Scientist: The target is a DUF1492 domain-containing protein from Clostridium.

Target sequence: MDYVKEAENYLRSYNDLTSSVDNLKREISEINAELACIKNTDYSGMPHGSGSRLPDDILVNKLYRKQKAIEELKKTSRAINRIDYVLKKLSEGEGNEKHEKVLRLFYIEGARGQALEEALECSERHCYRLKGIAIRRLAVQLFGIKGLGE

Starting minibinder: GLSEATVREAKRMVRAYRKRNGSLEQGEELIEEIARNPEASLEDLEDLIWMLEDIISVNNLEDDENAQDALEELKELLRERERAAQ

Predicted starting complex, target first:
């Protein structure tokens, strides 16, 4: 198992997770608009005391779908927050100050070349060296002593 | 050292990357130094390997046999020099 490769894949998932958050927020907004349409419907003329009178199953279904989307949004946001937390921890300690930034630039933003050198304020060779050190440290943080092997 | 095929392929990859990104100005010189100098530092070899791995990923060359063969030859050279150092 190449745990450095797994750590790279972990970071590459960040953009998919943020896209998923955006999609879930859009879904919740659409459900809220549908619910607003139901609340604006006039039911004042409905008879009392007999069978089904309102589309309660429609309302319950929309509320259920909204609750599921909110739960998924929370789970996805927690995954993003965990990545953010792990990256922030990498830059703790003397000599480690640029480790979060180098990994974000390489794996999340996709910065290369001059943009990379300007953002990190160091030569491109040094940027690649920082990346190599930082990704190995991330692999250990994610996988424990397995991240040191092979 | 490095075979002529590996030197050519490494240079090809660096040139393609430079064309797209305007950087790695030292990449060809680093390849030539490693090829000509059996005492090129372990750090130089590691730096080149990391650069080529990134180029392979960015340019979707994971299935390119020439790119992978060049990368593997460099990794084997690194292993040999690591054994020789200690």
């Amino acid at each position: 198992m190449d745990y450095v490769k797994e750590a790279e894949n972990y970071l590459r998932s960040y953009n998919d997770l943020t896209s998923s958050v955006d999609n879930l927020k859009r879904e919740i907004s659409e459900i809220n608009a549908e619910l607003a349409c139901i609340k604006n419907t006039d039911y004042s003329g409905m008879p009392h005391g007999s069978g089904s009178r309102l589309p309660d199953d429609i309302l319950v279904n929309k509320l259920y779908r909204k609750q599921k989307a909110i739960e998924e949004l929370k789970k996805t946001s927690r995954a993003i927050n965990r990545i953010d937390y792990v990256l922030k921890k990498l830059s703790e300690g003397e000599g480690n100050e640029k480790h979060e930034k180098v990994l974000r630039l390489f794996y999340i933003e996709g910065a290369r070349g001059q943009a990379l050198e300007e953002a990190l304020e160091c030569s491109e060779r040094h940027c690649y060296r920082l990346k190599g050190i930082a990704i190995r440290r991330l692999a250990v943080q994610l996988f424990g002593i397995k991240g040191l092997g092979e | 050292g490095l075979s002529e095929a590996t030197v050519r392929e490494a240079k090809r990859m660096v040139r393609a990357y430079r064309k797209r990104n305007g950087s790695l100005e030292q990449g060809e010189e680093l390849i030539e130094e490693i090829a000509r100098n059996p005492e090129a530092s372990l750090e130089d070899l590691e730096d080149l390997i990391w650069m080529l791995e990134d180029i392979i990923s960015v340019n979707n060359l994971e299935d390119d046999e020439n790119a992978q063969d060049a990368l593997e030859e460099l990794k084997e050279l690194l292993r040999e020099r690591e054994r020789a150092a200690q």

Colleague: All structures and binding effects here are computed predictions, not experimental measurements.

Scientist: The first round is Glu43→Asn, in the binder's third helix. The glutamate only grazes the target's Arg125 and Arg129. What happens?

Colleague: Predicted binding stays about the same, so the starting design remains the parent, our best so far. Asn43 hydrogen-bonds to Arg129, while the binder's Tyr17 loses its hydrogen bond to the target's Tyr128. The changes may offset each other.

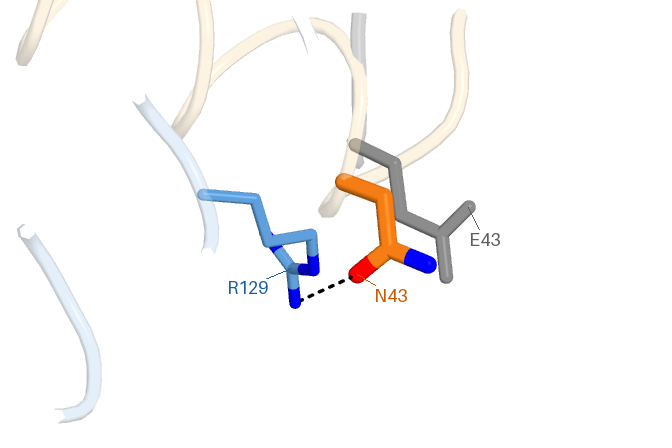
Glu43→Asn near the target's Arg129, with the old side chain gray, the new one orange and target residues blue. Here and below, any dashes link polar atoms that lie close in one sampled model; the text follows the consensus of the predictions, so the two can differ.

Scientist: And Leu24→Ile? This binder loop residue rests against the target's Glu124 and hydrogen-bonds to it through the backbone.

Colleague: No real change in binding is predicted, and Leu24 stays. Isoleucine only brushes Glu124 and loses the hydrogen bond, which suggests that bond is dispensable.

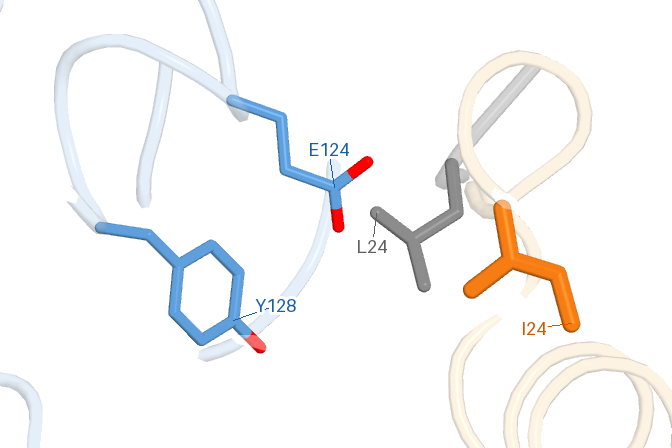
Leu24→Ile beside the target's Glu124 and Tyr128.

Scientist: Leu30, in the binder's second helix, lies against the target's Arg125. What about Leu30→Phe?

Colleague: The prediction is essentially level, so the parent is unchanged. Phenylalanine meets the same arginine, and the ring apparently offers nothing extra.

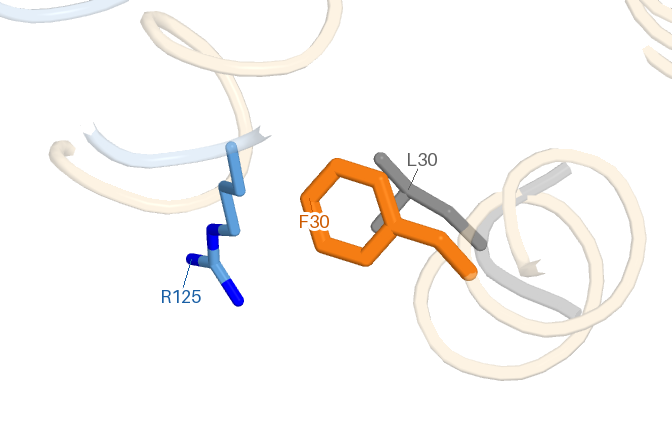
Leu30→Phe beside the target's Arg125.

Scientist: In the binder's third helix, Met51 touches the target's Arg125 and Tyr128. How does Met51→Leu fare?

Colleague: It is predicted to impair binding severely and is dropped. No reliable bound arrangement emerges. Both residues are hydrophobic, so shape probably matters: flexible, unbranched methionine may fit where a branched side chain cannot.

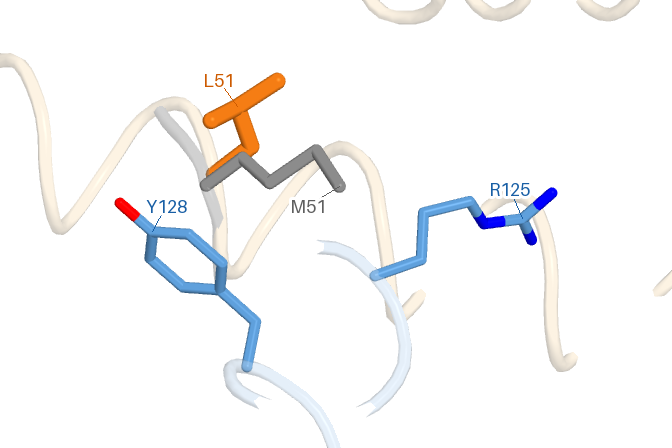
Met51→Leu overlaid on the parent's pose, with the target's Arg125 and Tyr128.

Scientist: Next is Asp54→Phe, on the same helix. The aspartate forms salt bridges with the target's Arg112 and Lys131, hydrogen-bonds to Tyr128 and touches Phe106.

Colleague: Predicted binding is greatly impaired, so Asp54 stays. The binder's placement becomes uncertain. Despite the aromatic neighbors, the two positive groups likely need a negative partner.

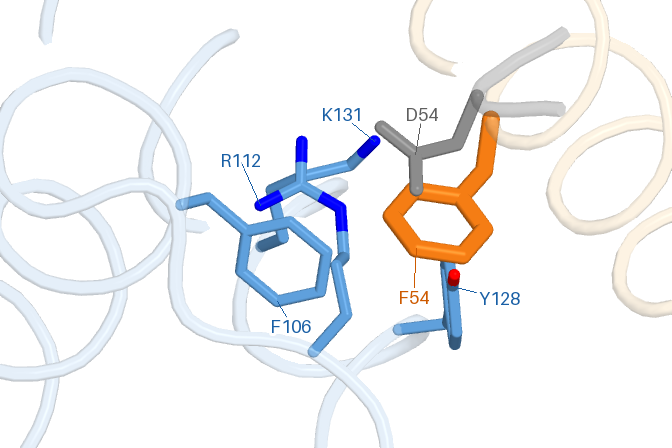
Asp54→Phe overlaid on the parent's pose, with the target's Phe106, Arg112, Tyr128 and Lys131.

Scientist: What about Asp47→Glu with Trp50→Glu, both in the third helix? Asp47 forms salt bridges with the target's Arg125 and Arg129, and Trp50 covers its Gly132, Ile135 and Arg136.

Colleague: Together they are predicted to impair binding sharply, and neither is kept. There is no dependable complex to inspect. Losing the broad indole surface could hurt, as could lengthening the acid, but this round cannot separate them.

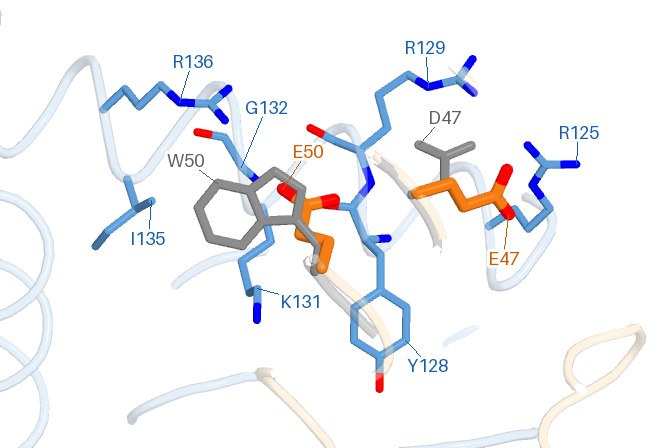
Asp47→Glu and Trp50→Glu overlaid on the parent's pose, with target residues including Arg125, Arg129, Gly132, Ile135 and Arg136.

Scientist: Back at the binder's Met51, against the target's Arg125 and Tyr128, what does Met51→Val do?

Colleague: It is predicted to impair binding heavily and is discarded. The docking is again uncertain. Valine is shorter and, like leucine, branched, which supports a need for methionine's reach and flexibility.

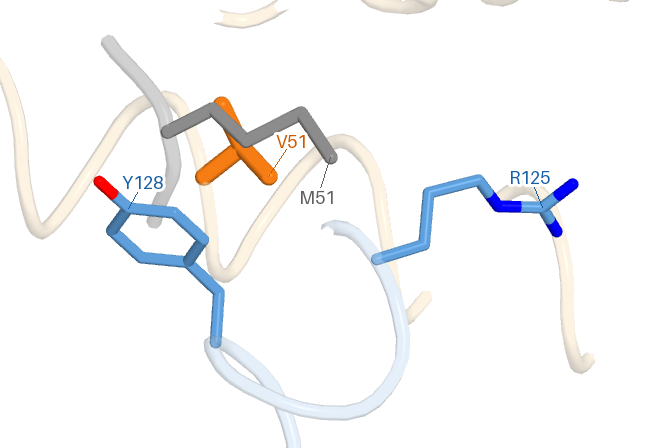
Met51→Val near the target's Arg125 and Tyr128.

Scientist: And Asp47→Glu alone, where the binder bridges the target's Arg125 and Arg129?

Colleague: That suffices to impair predicted binding drastically, with no trustworthy pose, so Asp47 stays. The charge is unchanged, so the extra methylene probably misplaces the carboxylate. The cost of Trp50→Glu by itself remains unknown.

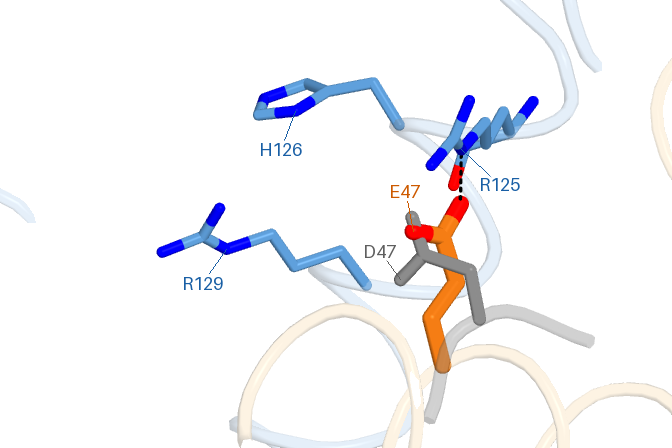
Asp47→Glu near the target's Arg125, His126 and Arg129.

Scientist: Now the binder gets Glu43→Asp and Asp54→Gln. Glu43 skims the target's Arg125 and Arg129, while Asp54 pairs with Arg112 and Lys131.

Colleague: The pair is predicted to impair binding badly, and both are dropped. No convincing complex forms in the model. I suspect the lost charge at 54, since position 43 tolerated asparagine, but neither mutation is isolated.

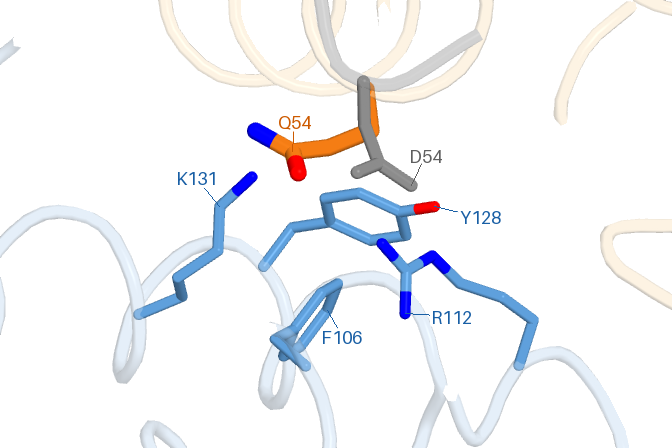
Asp54→Gln overlaid on the parent's pose, with the target's Phe106, Arg112, Tyr128 and Lys131.

Scientist: Ser57, late in the binder's third helix, hydrogen-bonds to the target's Arg12. What about Ser57→Ala?

Colleague: Binding is predicted to hold steady, and the parent keeps serine. Alanine has no hydroxyl and makes only faint contact with Arg12, so that hydrogen bond seems to contribute little.

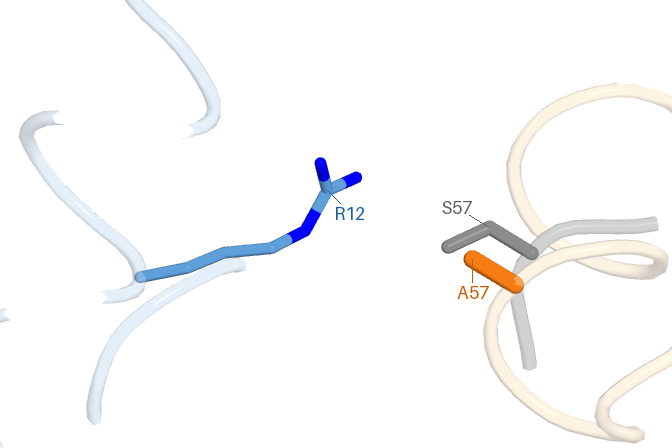
Ser57→Ala beside the target's Arg12.

Scientist: Asp44, early in that helix, forms a salt bridge with the target's Arg125. How does Asp44→Leu do?

Colleague: It is predicted to impair binding strongly and is set aside. The binder cannot be placed with confidence. Arg125 probably needs this acid as well as the binder's Asp47, and leucine offers no charge.

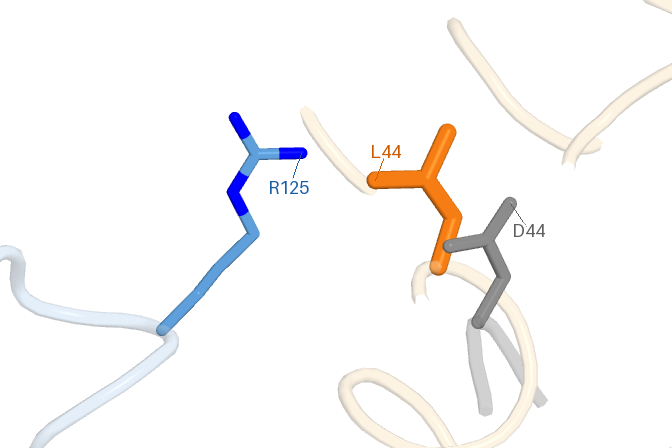
Asp44→Leu near the target's Arg125.

Scientist: What about Leu24→Met, where the binder's loop touches and hydrogen-bonds to the target's Glu124?

Colleague: This is predicted to improve binding, and it becomes the parent. Met24 keeps the backbone bond and now lies against the target's Tyr128, although the binder's Tyr17 loses contacts with Arg112 and Tyr128. Methionine's longer reach likely gives it a fit against the ring that leucine and isoleucine lack.

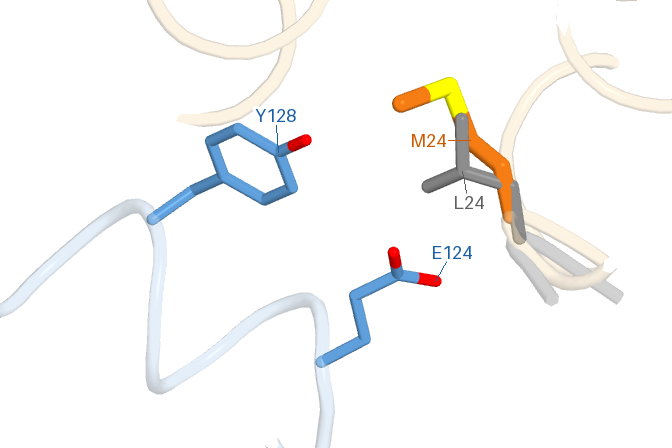
Leu24→Met beside the target's Glu124 and Tyr128.

Scientist: Next come Asp44→Tyr and Asp54→Ile. These binder acids pair with the target's Arg125, and with its Arg112 and Lys131, respectively.

Colleague: Predicted binding is severely impaired, so neither carries forward. The model finds no settled arrangement. Removing either acid could be responsible, given the earlier rounds.

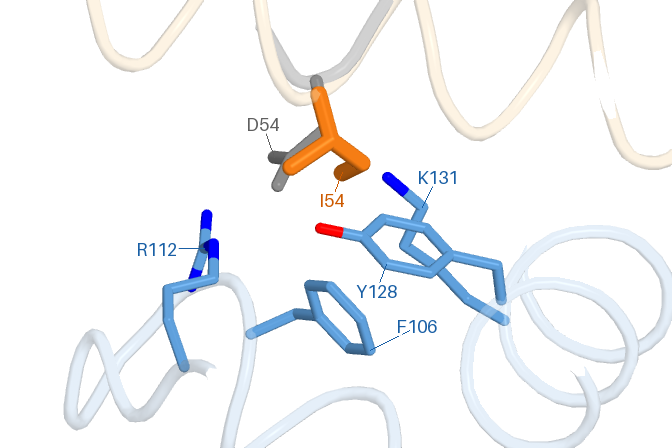
Asp54→Ile overlaid on the parent's pose, with the target's Phe106, Arg112, Tyr128 and Lys131.

Scientist: And Gln26→Glu with Asp54→Glu? Gln26, in the binder's second helix, just reaches the target's Arg125. Asp54 holds its two salt bridges and its hydrogen bond to Tyr128.

Colleague: The combination is predicted to improve binding, and both join the parent. Glu26 settles against Arg125. Glu54 loses the hydrogen bond but keeps both salt bridges and lies closer along Lys131.

Elsewhere, the binder's Tyr17 gains a hydrogen bond to Arg112, Glu46 switches its salt bridge from Arg136 to Arg129, Trp50 trades Ile135 for Arg129, and Glu53 moves away from the target's like-charged Glu8. Added negative charge plausibly suits this basic surface, but neither mutation can take sole credit.

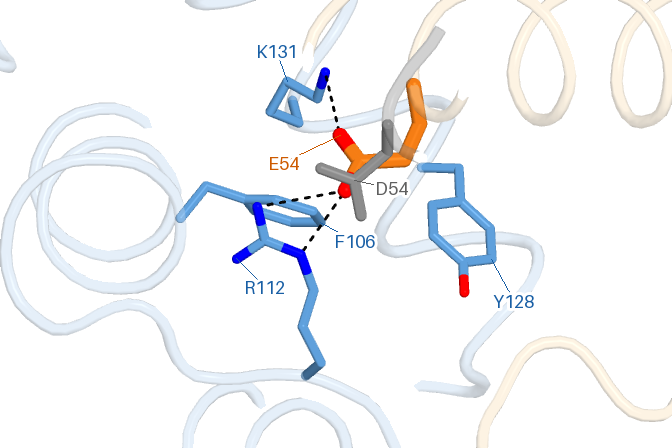
Asp54→Glu among the target's Phe106, Arg112, Tyr128 and Lys131.

Scientist: What about Met24→Phe with Glu54→Gln? The binder's Met24 contacts the target's Glu124 and Tyr128, and Glu54 bridges Arg112 and Lys131.

Colleague: They are predicted to impair binding greatly, and the parent stands. The bound geometry is unreliable. Glutamine has nearly glutamate's shape without its charge, which again points to position 54, though the bulky Phe24 could also contribute.

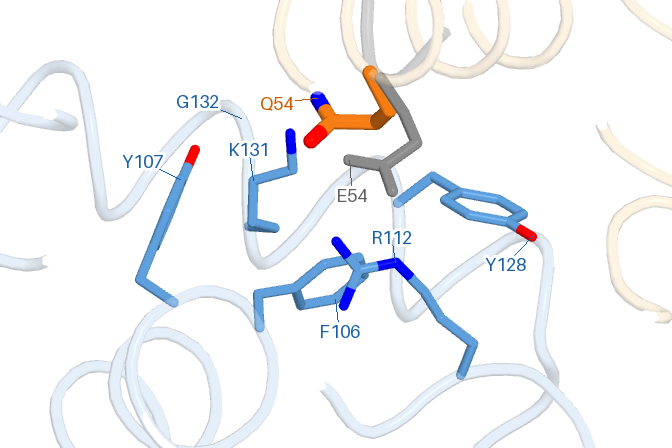
Glu54→Gln overlaid on the parent's pose, with target residues including Phe106, Arg112, Tyr128 and Lys131.

Scientist: Asn21, in the binder's first helix, makes slight contact with the target's Arg112. What does Asn21→Phe do?

Colleague: It is predicted to improve binding and is kept. Phe21 rests against Arg112, probably because an aromatic ring suits arginine's flat, positive end.

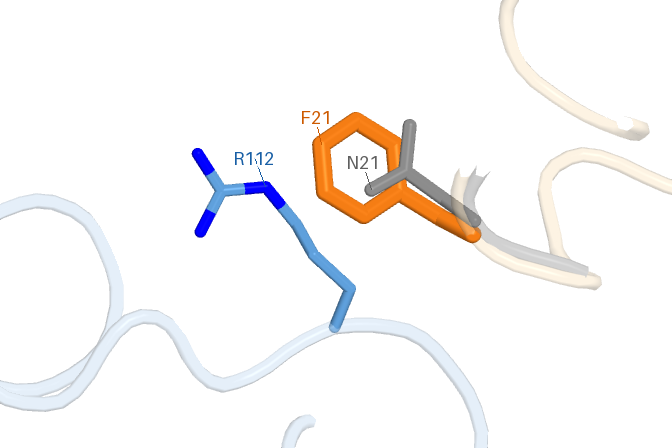
Asn21→Phe beside the target's Arg112.

Scientist: Which design is best overall?

Colleague: That one, carrying Asn21→Phe, Leu24→Met, Gln26→Glu and Asp54→Glu. It is predicted to bind far better than the start, with a confidently modelled interface.

Final sequence: GLSEATVREAKRMVRAYRKRFGSMEEGEELIEEIARNPEASLEDLEDLIWMLEEIISVNNLEDDENAQDALEELKELLRERERAAQ

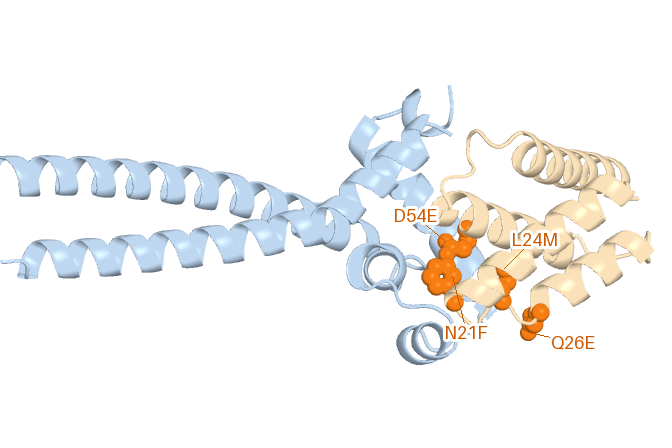
The final complex, with the target pale blue, the binder pale orange and side chains that differ from the start as orange spheres.

Scientist: So what does this target want from a binder?

Colleague: The predictions favor well-placed acids facing its basic residues, mainly from the binder's third helix. That means Asp44 and Asp47 for the target's Arg125, with Asp47 also reaching Arg129, and an acid at 54 for Arg112 and Lys131. Glutamate there is favored in combination with Glu26.

They also favor the binder's Met24 and Met51 against the target's Tyr128, and Phe21 against Arg112. Trp50 supplies a broad contact, though its contribution is not isolated. Binder positions 30, 43 and 57 tolerate the replacements tried, without predicted gain.

The changes to avoid are removing the charge at 44 or 54, lengthening Asp47, and replacing Met51 with leucine or valine.